A minibinder against a glycosyl transferase family 28 protein

The starting design is a 92-residue helical minibinder that sits mainly against the C-terminal helix of its target, a glycosyl transferase family 28 C-terminal domain-containing protein from Eubacteriales. All structures here are computed, so every effect on binding is a prediction and not a measurement.

Target sequence: MIFVILGTQDKKFPRLLDALQKKIDDGKISKKEEIIVQAGSTKYESKNMKIIDYMSVRKFEECIDRADLIICHAGVGTILTALKKGKKIIAAARLKQYGEHVNDHQLQILDNFTAEGYILALEDFDKIDLLIKQAKRFTPAKFKSNKRYFLRQLEKEINILG

Starting design: MSERRRAFRRLFREPPDLEEDFEEARRSASPEQLRELRRLAREVKRKLRREGKTFEELVSEFSEEELDEAIFSNAGDLYMAMRNALALLASR

Here is the predicted structure of the unmutated complex.
């Protein structure tokens, strides 16, 4: 099962779904592939993808757990949630030029996580089918967070700064 | 390798020497940036005192996703990670 996560932002991200639907229509992605989409604000109709606009936390976690592949926007929270569960991830940055985000900061997130071997970056949307095939043999780098050490040091900084 | 990627690695992969990194962030901060950090730190200290909470208790009021977003959205910029984390802890 492929779980597609567009996020819950007010801005729409149909460009990712258009890329998938085009490859389904072209026969490059099998119509038998189970694709579930957390669409958020994105209005979309497909006979081949299950479009869900609102998703409970429980349902969202169930879809992540069932997924063989996550395809998502390049939100740091979404990427980290999937990495903590050991999932293979293809991420695409929401861009200002397409009205998908207020700025282009997701490109920085995408670049950092890709460069460290955690995720695969979708840059050429016309090749999403090839990237899905590549993902089947992709082994993501092992995720380990230093958040606890950061927070311990931040506590010390509060006394130094304040 | 860029400084942003090295900073990103320190937060996710390499054993941290965060005391030196935090000290360097303070030294490299502009006067305006340092004033913002001090203001937020004082707000967090006042909140801990007012509510009778430890730092760990305050942190526990925020979800892992909130903490991750504050700390890692600008993972290549330790000043921004500190500022955003302090702003989150000072919120609500």
């Amino acid at each position: 099962m492929i779980f597609v996560i567009l996020g819950t932002q007010d801005k729409k991200f149909p460009r990712l779904l258009d890329a998938l639907q085009k490859k389904i229509d072209d026969g490059k992605i099998s119509k038998k592939e189970e694709i579930i989409v957390q669409a958020g604000s994105t209005k979309y109709e497909s006979k081949n993808m299950k479009i869900i606009d609102y998703m409970s936390v429980r349902k969202f976690e169930e879809c992540i757990d069932r997924a063989d592949l996550i395809i998502c926007h390049a939100g740091v929270g979404t990427i980290l949630t999937a990495l903590k569960k050991g999932k293979k991830i293809i991420a695409a940055a929401r861009l200002k030029q397409y009205g998908e985000h207020v700025n282009d900061h997701q490109l920085q997130i995408l670049d950092n996580f890709t460069a460290e071997g955690y995720i695969l970056a979708l840059e050429d949307f016309d090749k999403i089918d090839l990237l899905i095939k590549q993902a089947k043999r992709f082994t993501p780098a092992k995720f380990k967070s230093n958040k606890r050490y950061f927070l311990r040091q931040l506590e010390k900084e509060i006394n130094i700064l304040g | 390798m860029s400084e942003r990627r090295r900073a990103f690695r320190r937060l996710f992969r390499e054993p941290p020497d965060l005391e030196e990194d935090f000290e360097e962030a303070r030294r490299s901060a502009s006067p305006e940036q340092l004033r913002e950090l001090r203001r937020l730190a004082r707000e967090v200290k006042r909140k801990l005192r007012r509510e009778g909470k430890t730092f760990e208790e305050l942190v526990s009021e925020f979800s892992e996703e909130e903490l991750d977003e504050a700390i890692f959205s600008n993972a290549g910029d330790l000043y921004m990670a500190m500022r955003n984390a302090l702003a989150l802890l000072a919120s609500r």

Binder residues including Leu18, Phe22, Phe55, Ile71 and Leu86 cover a hydrophobic stripe formed by target Phe150, Leu151, Leu154 and Ile158. The binder's first helix lies near target Asn112 and Phe113, while its Asp68 pairs with target Lys84 and Lys147. Each mutant is made from the current lead, initially this design.

The first mutant changes binder Ala75 to Gly, at a loop position with no lasting target contact. It scores level with the start and is not kept. Glycine only grazes target Asn112, so removing the methyl group seems to alter little here.

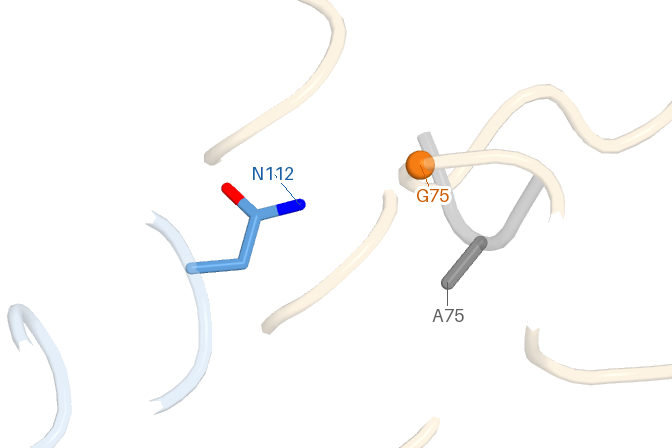
Ala75 to Gly near target Asn112, with the old binder laid onto the new pose, the old side chain gray, the new residue orange and the target blue. Only one of the repeated predictions is pictured each time, with dashes for its possible hydrogen bonds; the text goes by what most predictions agree on, which may be fewer bonds.

In the second helix, binder Leu18, which rests on target Tyr149, Phe150 and Gln153, changes to Tyr. Predicted binding is essentially unchanged, and leucine stays. The ring keeps those partners and also reaches target Asn146, apparently doing much the same job as leucine.

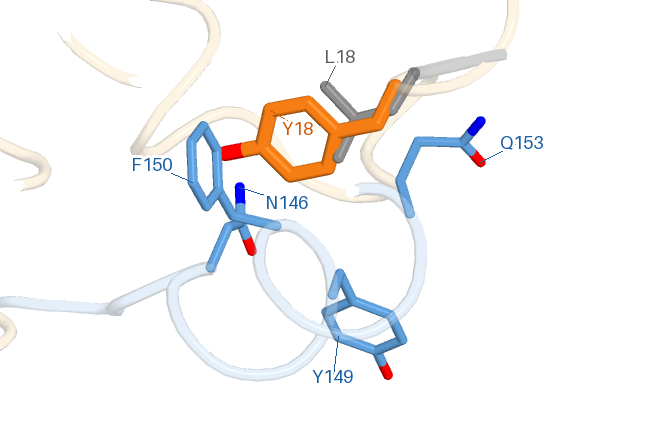
Leu18 to Tyr, with target Asn146, Tyr149, Phe150 and Gln153.

Binder Leu11 to Tyr alters a first-helix residue that touches target Phe150 and shares a backbone hydrogen bond with target Asn146. The modelled interface holds steady, and the change is dropped. Tyrosine preserves both interactions, probably because either side chain can meet the phenyl ring and the hydrogen bonding relies on the main chain.

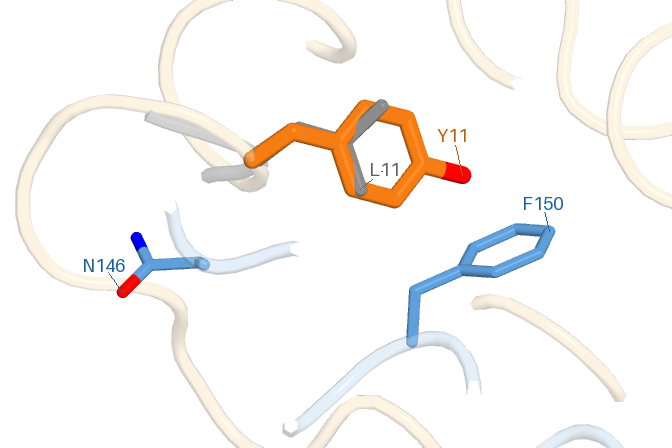
Leu11 to Tyr, with target Asn146 and Phe150.

Binder Arg26, in the second helix, forms a salt bridge with target Glu157 and lies against target Ile160 and Leu161. Changed to Lys, it scores about the same, so arginine remains. Lysine keeps the salt bridge but loses the hydrophobic contacts, suggesting that charge is what matters most here.

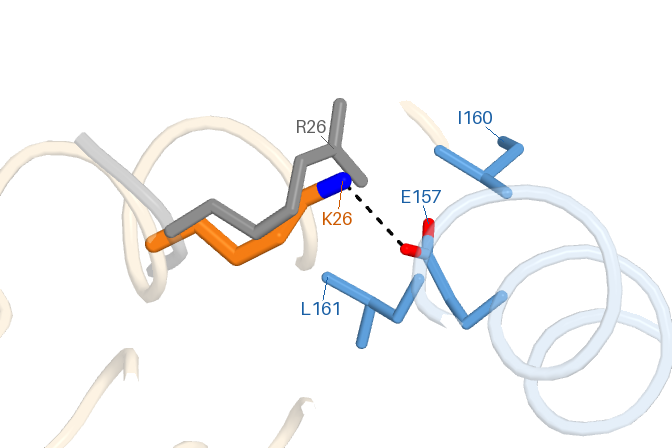
Arg26 to Lys, with target Glu157, Ile160 and Leu161.

In the fifth helix, binder Phe72 to Tyr modifies a ring that sits against target Leu80 and Lys147. Predicted binding is stronger, and this mutant becomes the current lead. Tyrosine retains that packing and adds hydrogen bonds to target Asn146 and the backbone of Lys147. The added hydroxyl likely satisfies polar groups at the edge of a hydrophobic patch, which phenylalanine cannot do.

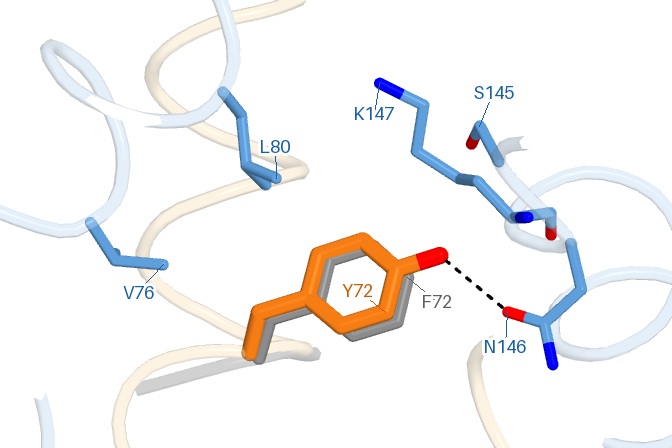
Phe72 to Tyr, with target Val76, Leu80, Ser145, Asn146 and Lys147.

Binder Phe8 to Tyr makes the same substitution in the first helix, where the ring contacts target Asn112, Phe113 and Glu116. The mutant scores on a par with the current lead and is set aside. Tyrosine holds on to Asn112 alone, which suggests that the ring's other contacts contribute little.

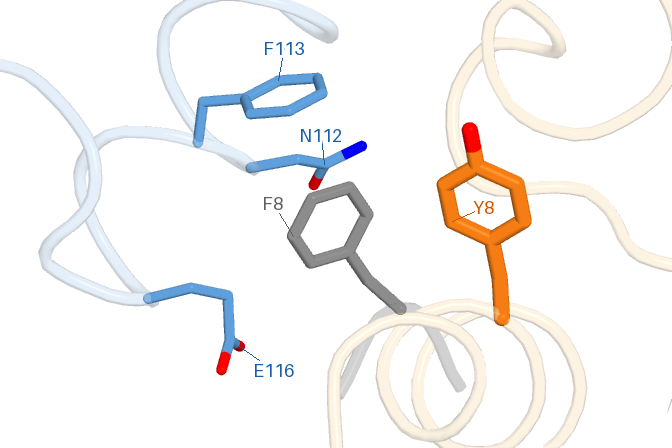
Phe8 to Tyr, with target Asn112, Phe113 and Glu116.

Binder Glu24 to Arg reverses a charge in the second helix, at a site with no stable target contact. Predicted binding hardly moves, and glutamate stays. Arginine finds no partner on the target either, the likely reason that either charge serves.

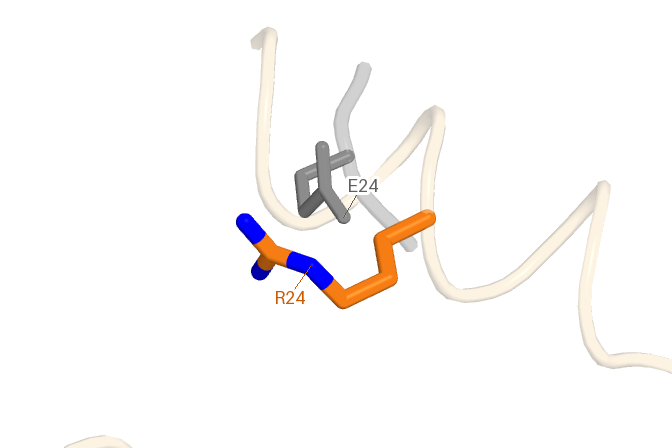
Glu24 to Arg, with no target residue near enough to draw.

Binder Tyr72, which leans on target Leu80 and Lys147 and hydrogen-bonds to target Asn146 and the Lys147 backbone, changes to Trp. The modelled interface deteriorates, so tyrosine is retained. The larger ring spreads over target Val76, Leu80, Lys147 and Phe150 but loses the hydrogen bonds. With both Phe and Trp below Tyr, a well-placed hydroxyl appears to be worth more here than extra hydrophobic surface.

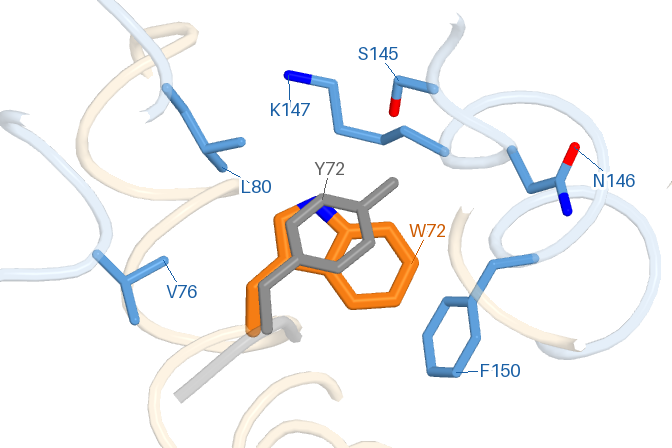
Tyr72 to Trp, with target Val76, Leu80, Asn146, Lys147 and Phe150.

The next mutant combines binder Phe8 to Tyr with Leu37 to Phe. Phe8 contacts target Asn112, Phe113 and Glu116, while Leu37, in the third helix, reaches only target Leu161. The pair scores above the current lead, and both changes are carried forward. Phe37 spans target Leu154, Glu157 and Leu161, whereas Tyr8 merely brushes Asn112, and the salt bridge to target Asp111 passes from binder Arg5 to Arg9. Since Tyr8 alone makes no difference, fuller coverage of the target helix by Phe37 is the likelier cause, though a joint effect remains possible.

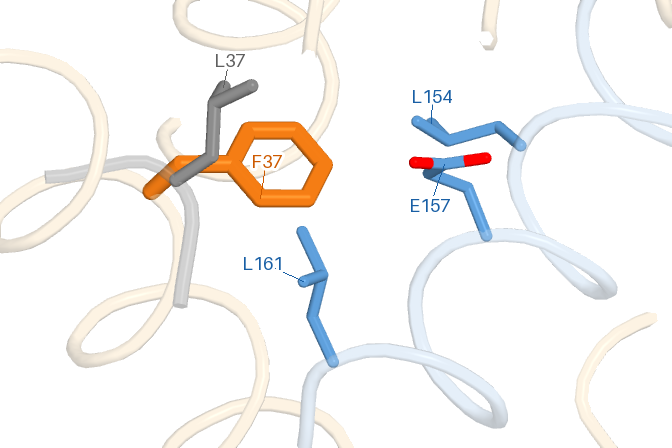
Leu37 to Phe, with target Leu154, Glu157 and Leu161.

In the sixth helix, binder Ala81, which touches target Phe150, changes to Glu. Predicted binding stays about where it was, and alanine is kept. Glutamate still meets Phe150, perhaps through the nonpolar part of its side chain, while binder Leu11 shifts from that ring to target Asn112 and Phe113 with no net benefit.

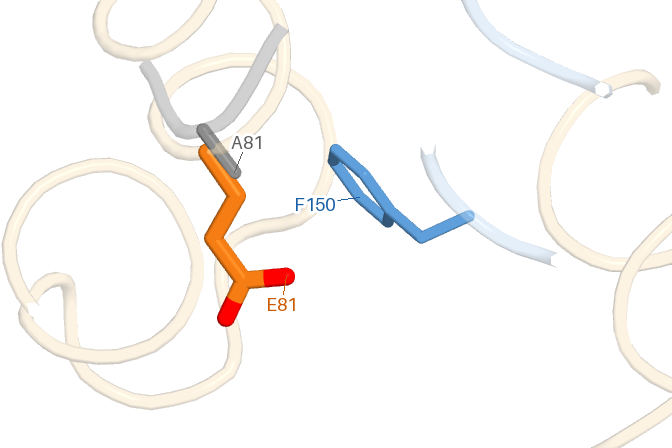
Ala81 to Glu, with target Phe150.

Binder Ser73 to Asp alters a loop residue that lies against target Val76 in the current lead. The modelled interface improves, and the mutant takes over as the current lead. Aspartate keeps the Val76 contact and adds a hydrogen bond to target His105. A carboxylate is a good acceptor for a histidine NH, and this bond plausibly anchors the loop.

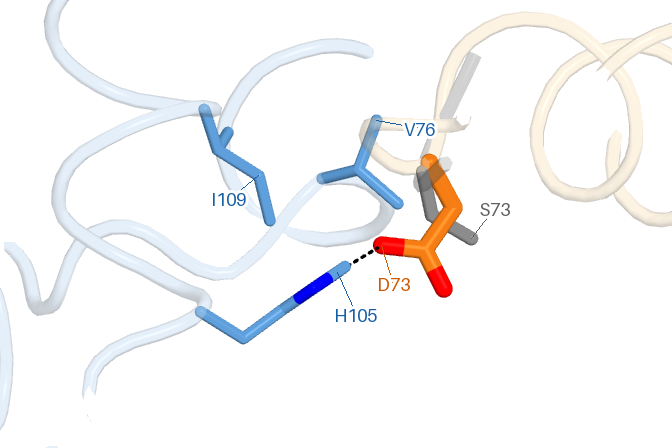
Ser73 to Asp, with target Val76, His105 and Ile109.

Binder Ala75 to Gly is now made on this background, where the alanine still has no regular target partner. The mutant scores below the current lead and is discarded. Glycine makes only glancing contact with target His105, Gln108 and Asn112, which does not explain the drop. Given its neutral result in the starting design, extra flexibility may be costly only once nearby binder Asp73 has a hydrogen bond to maintain.

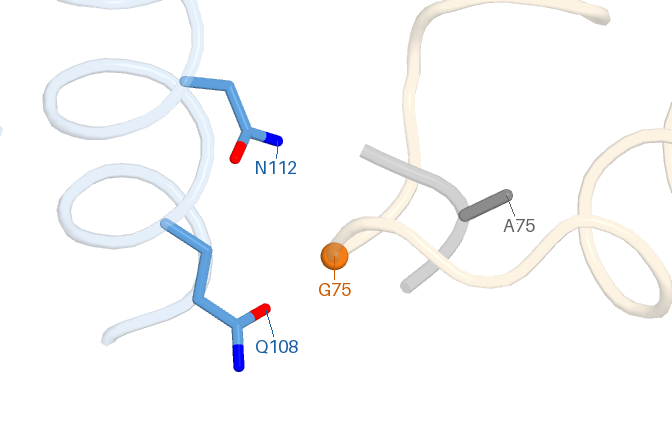
Ala75 to Gly near target Gln108 and Asn112, with the old binder laid onto the new pose.

Binder Leu18 to His replaces the side chain covering target Tyr149, Phe150 and Gln153. Predicted binding is far weaker, and leucine stays. Histidine scarcely reaches Tyr149, and neighboring binder Phe22 loses touch with target Leu154. Because tyrosine is tolerated here, the trouble is probably not a ring as such, but a smaller, more polar one that covers this aromatic patch poorly.

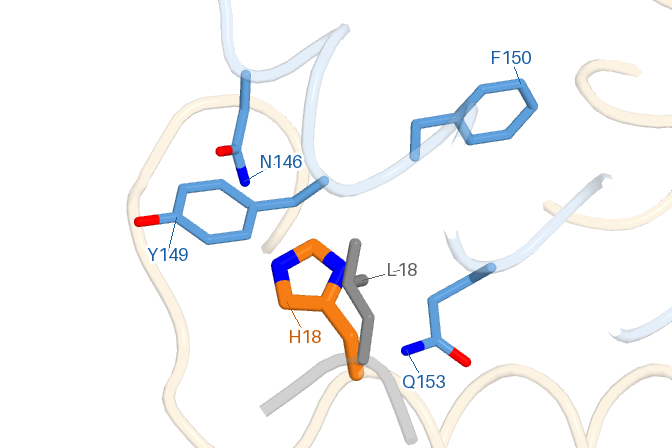
Leu18 to His, with target Asn146, Tyr149, Phe150 and Gln153.

Binder Arg26, now salt-bridged to target Glu157 and resting against it and Leu161, changes to Gln. This scores below the current lead, which keeps its arginine. Glutamine offers Glu157 only a hydrogen bond, and binder Phe37 loses its contact with that residue. Lysine also gives up the packing, yet without penalty, so the missing positive charge is the likely cause.

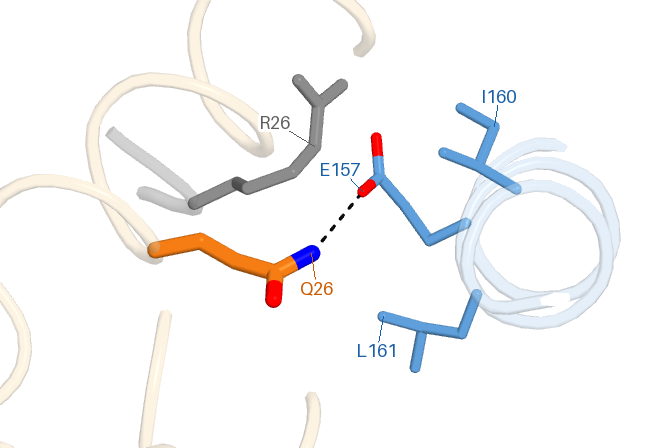
Arg26 to Gln, with target Glu157, Ile160 and Leu161.

In the fourth helix, binder Phe55, which lies across target Leu151, Glu155 and Ile158, changes to Leu. The modelled interface deteriorates, and the change is not adopted. Leucine touches only Glu155, apparently being too small to bridge the hydrophobic residues on either side.

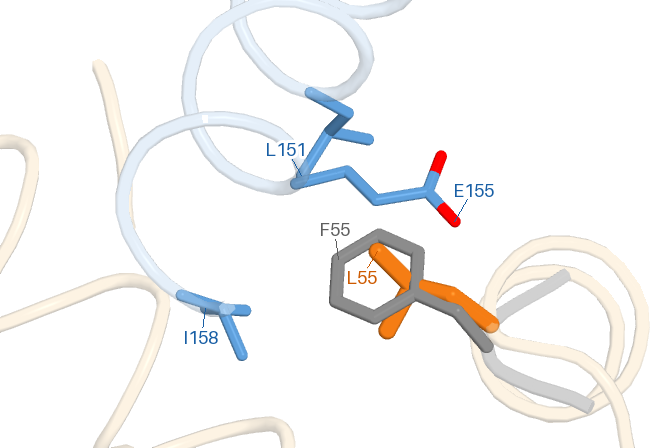
Phe55 to Leu, with target Leu151, Glu155 and Ile158.

The best design overall carries Phe8 to Tyr, Leu37 to Phe, Phe72 to Tyr and Ser73 to Asp. It scores far above the start, and its interface is predicted with confidence.

Final design: MSERRRAYRRLFREPPDLEEDFEEARRSASPEQLREFRRLAREVKRKLRREGKTFEELVSEFSEEELDEAIYDNAGDLYMAMRNALALLASR

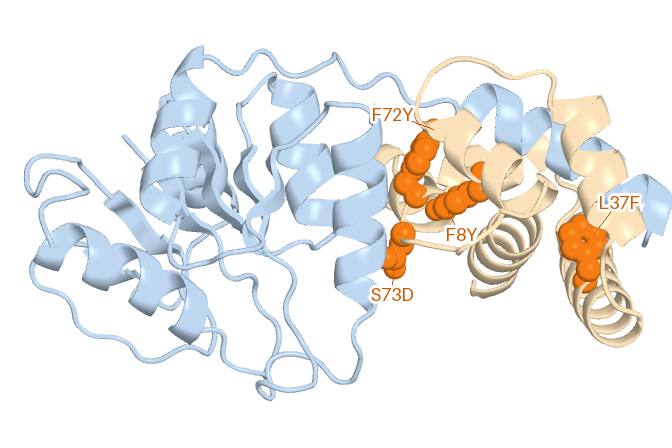
The final complex, with the target pale blue, the binder pale orange and the side chains that differ from the start as orange spheres.

The predictions favor a binder that covers the target's C-terminal helix, from Tyr149 to Leu161, with substantial hydrophobic side chains. On the binder this means Leu or Tyr at position 18 and Phe at 55 and probably at 37, alongside Phe22, Ile71, Met82 and Leu86, which contact the same stripe but are untested. Around that core, the models favor specific polar partners: Tyr at binder position 72 to hydrogen-bond near target Asn146, Asp at 73 for target His105, and Arg or Lys at 26 for target Glu157. Binder positions 8, 11, 24 and 81 tolerate the single changes tried without gaining from them. The binder changes to avoid are histidine at 18, a smaller side chain at 55, loss of the charge at 26, a ring without the hydroxyl at 72, and glycine at 75 in the loop that carries Asp73.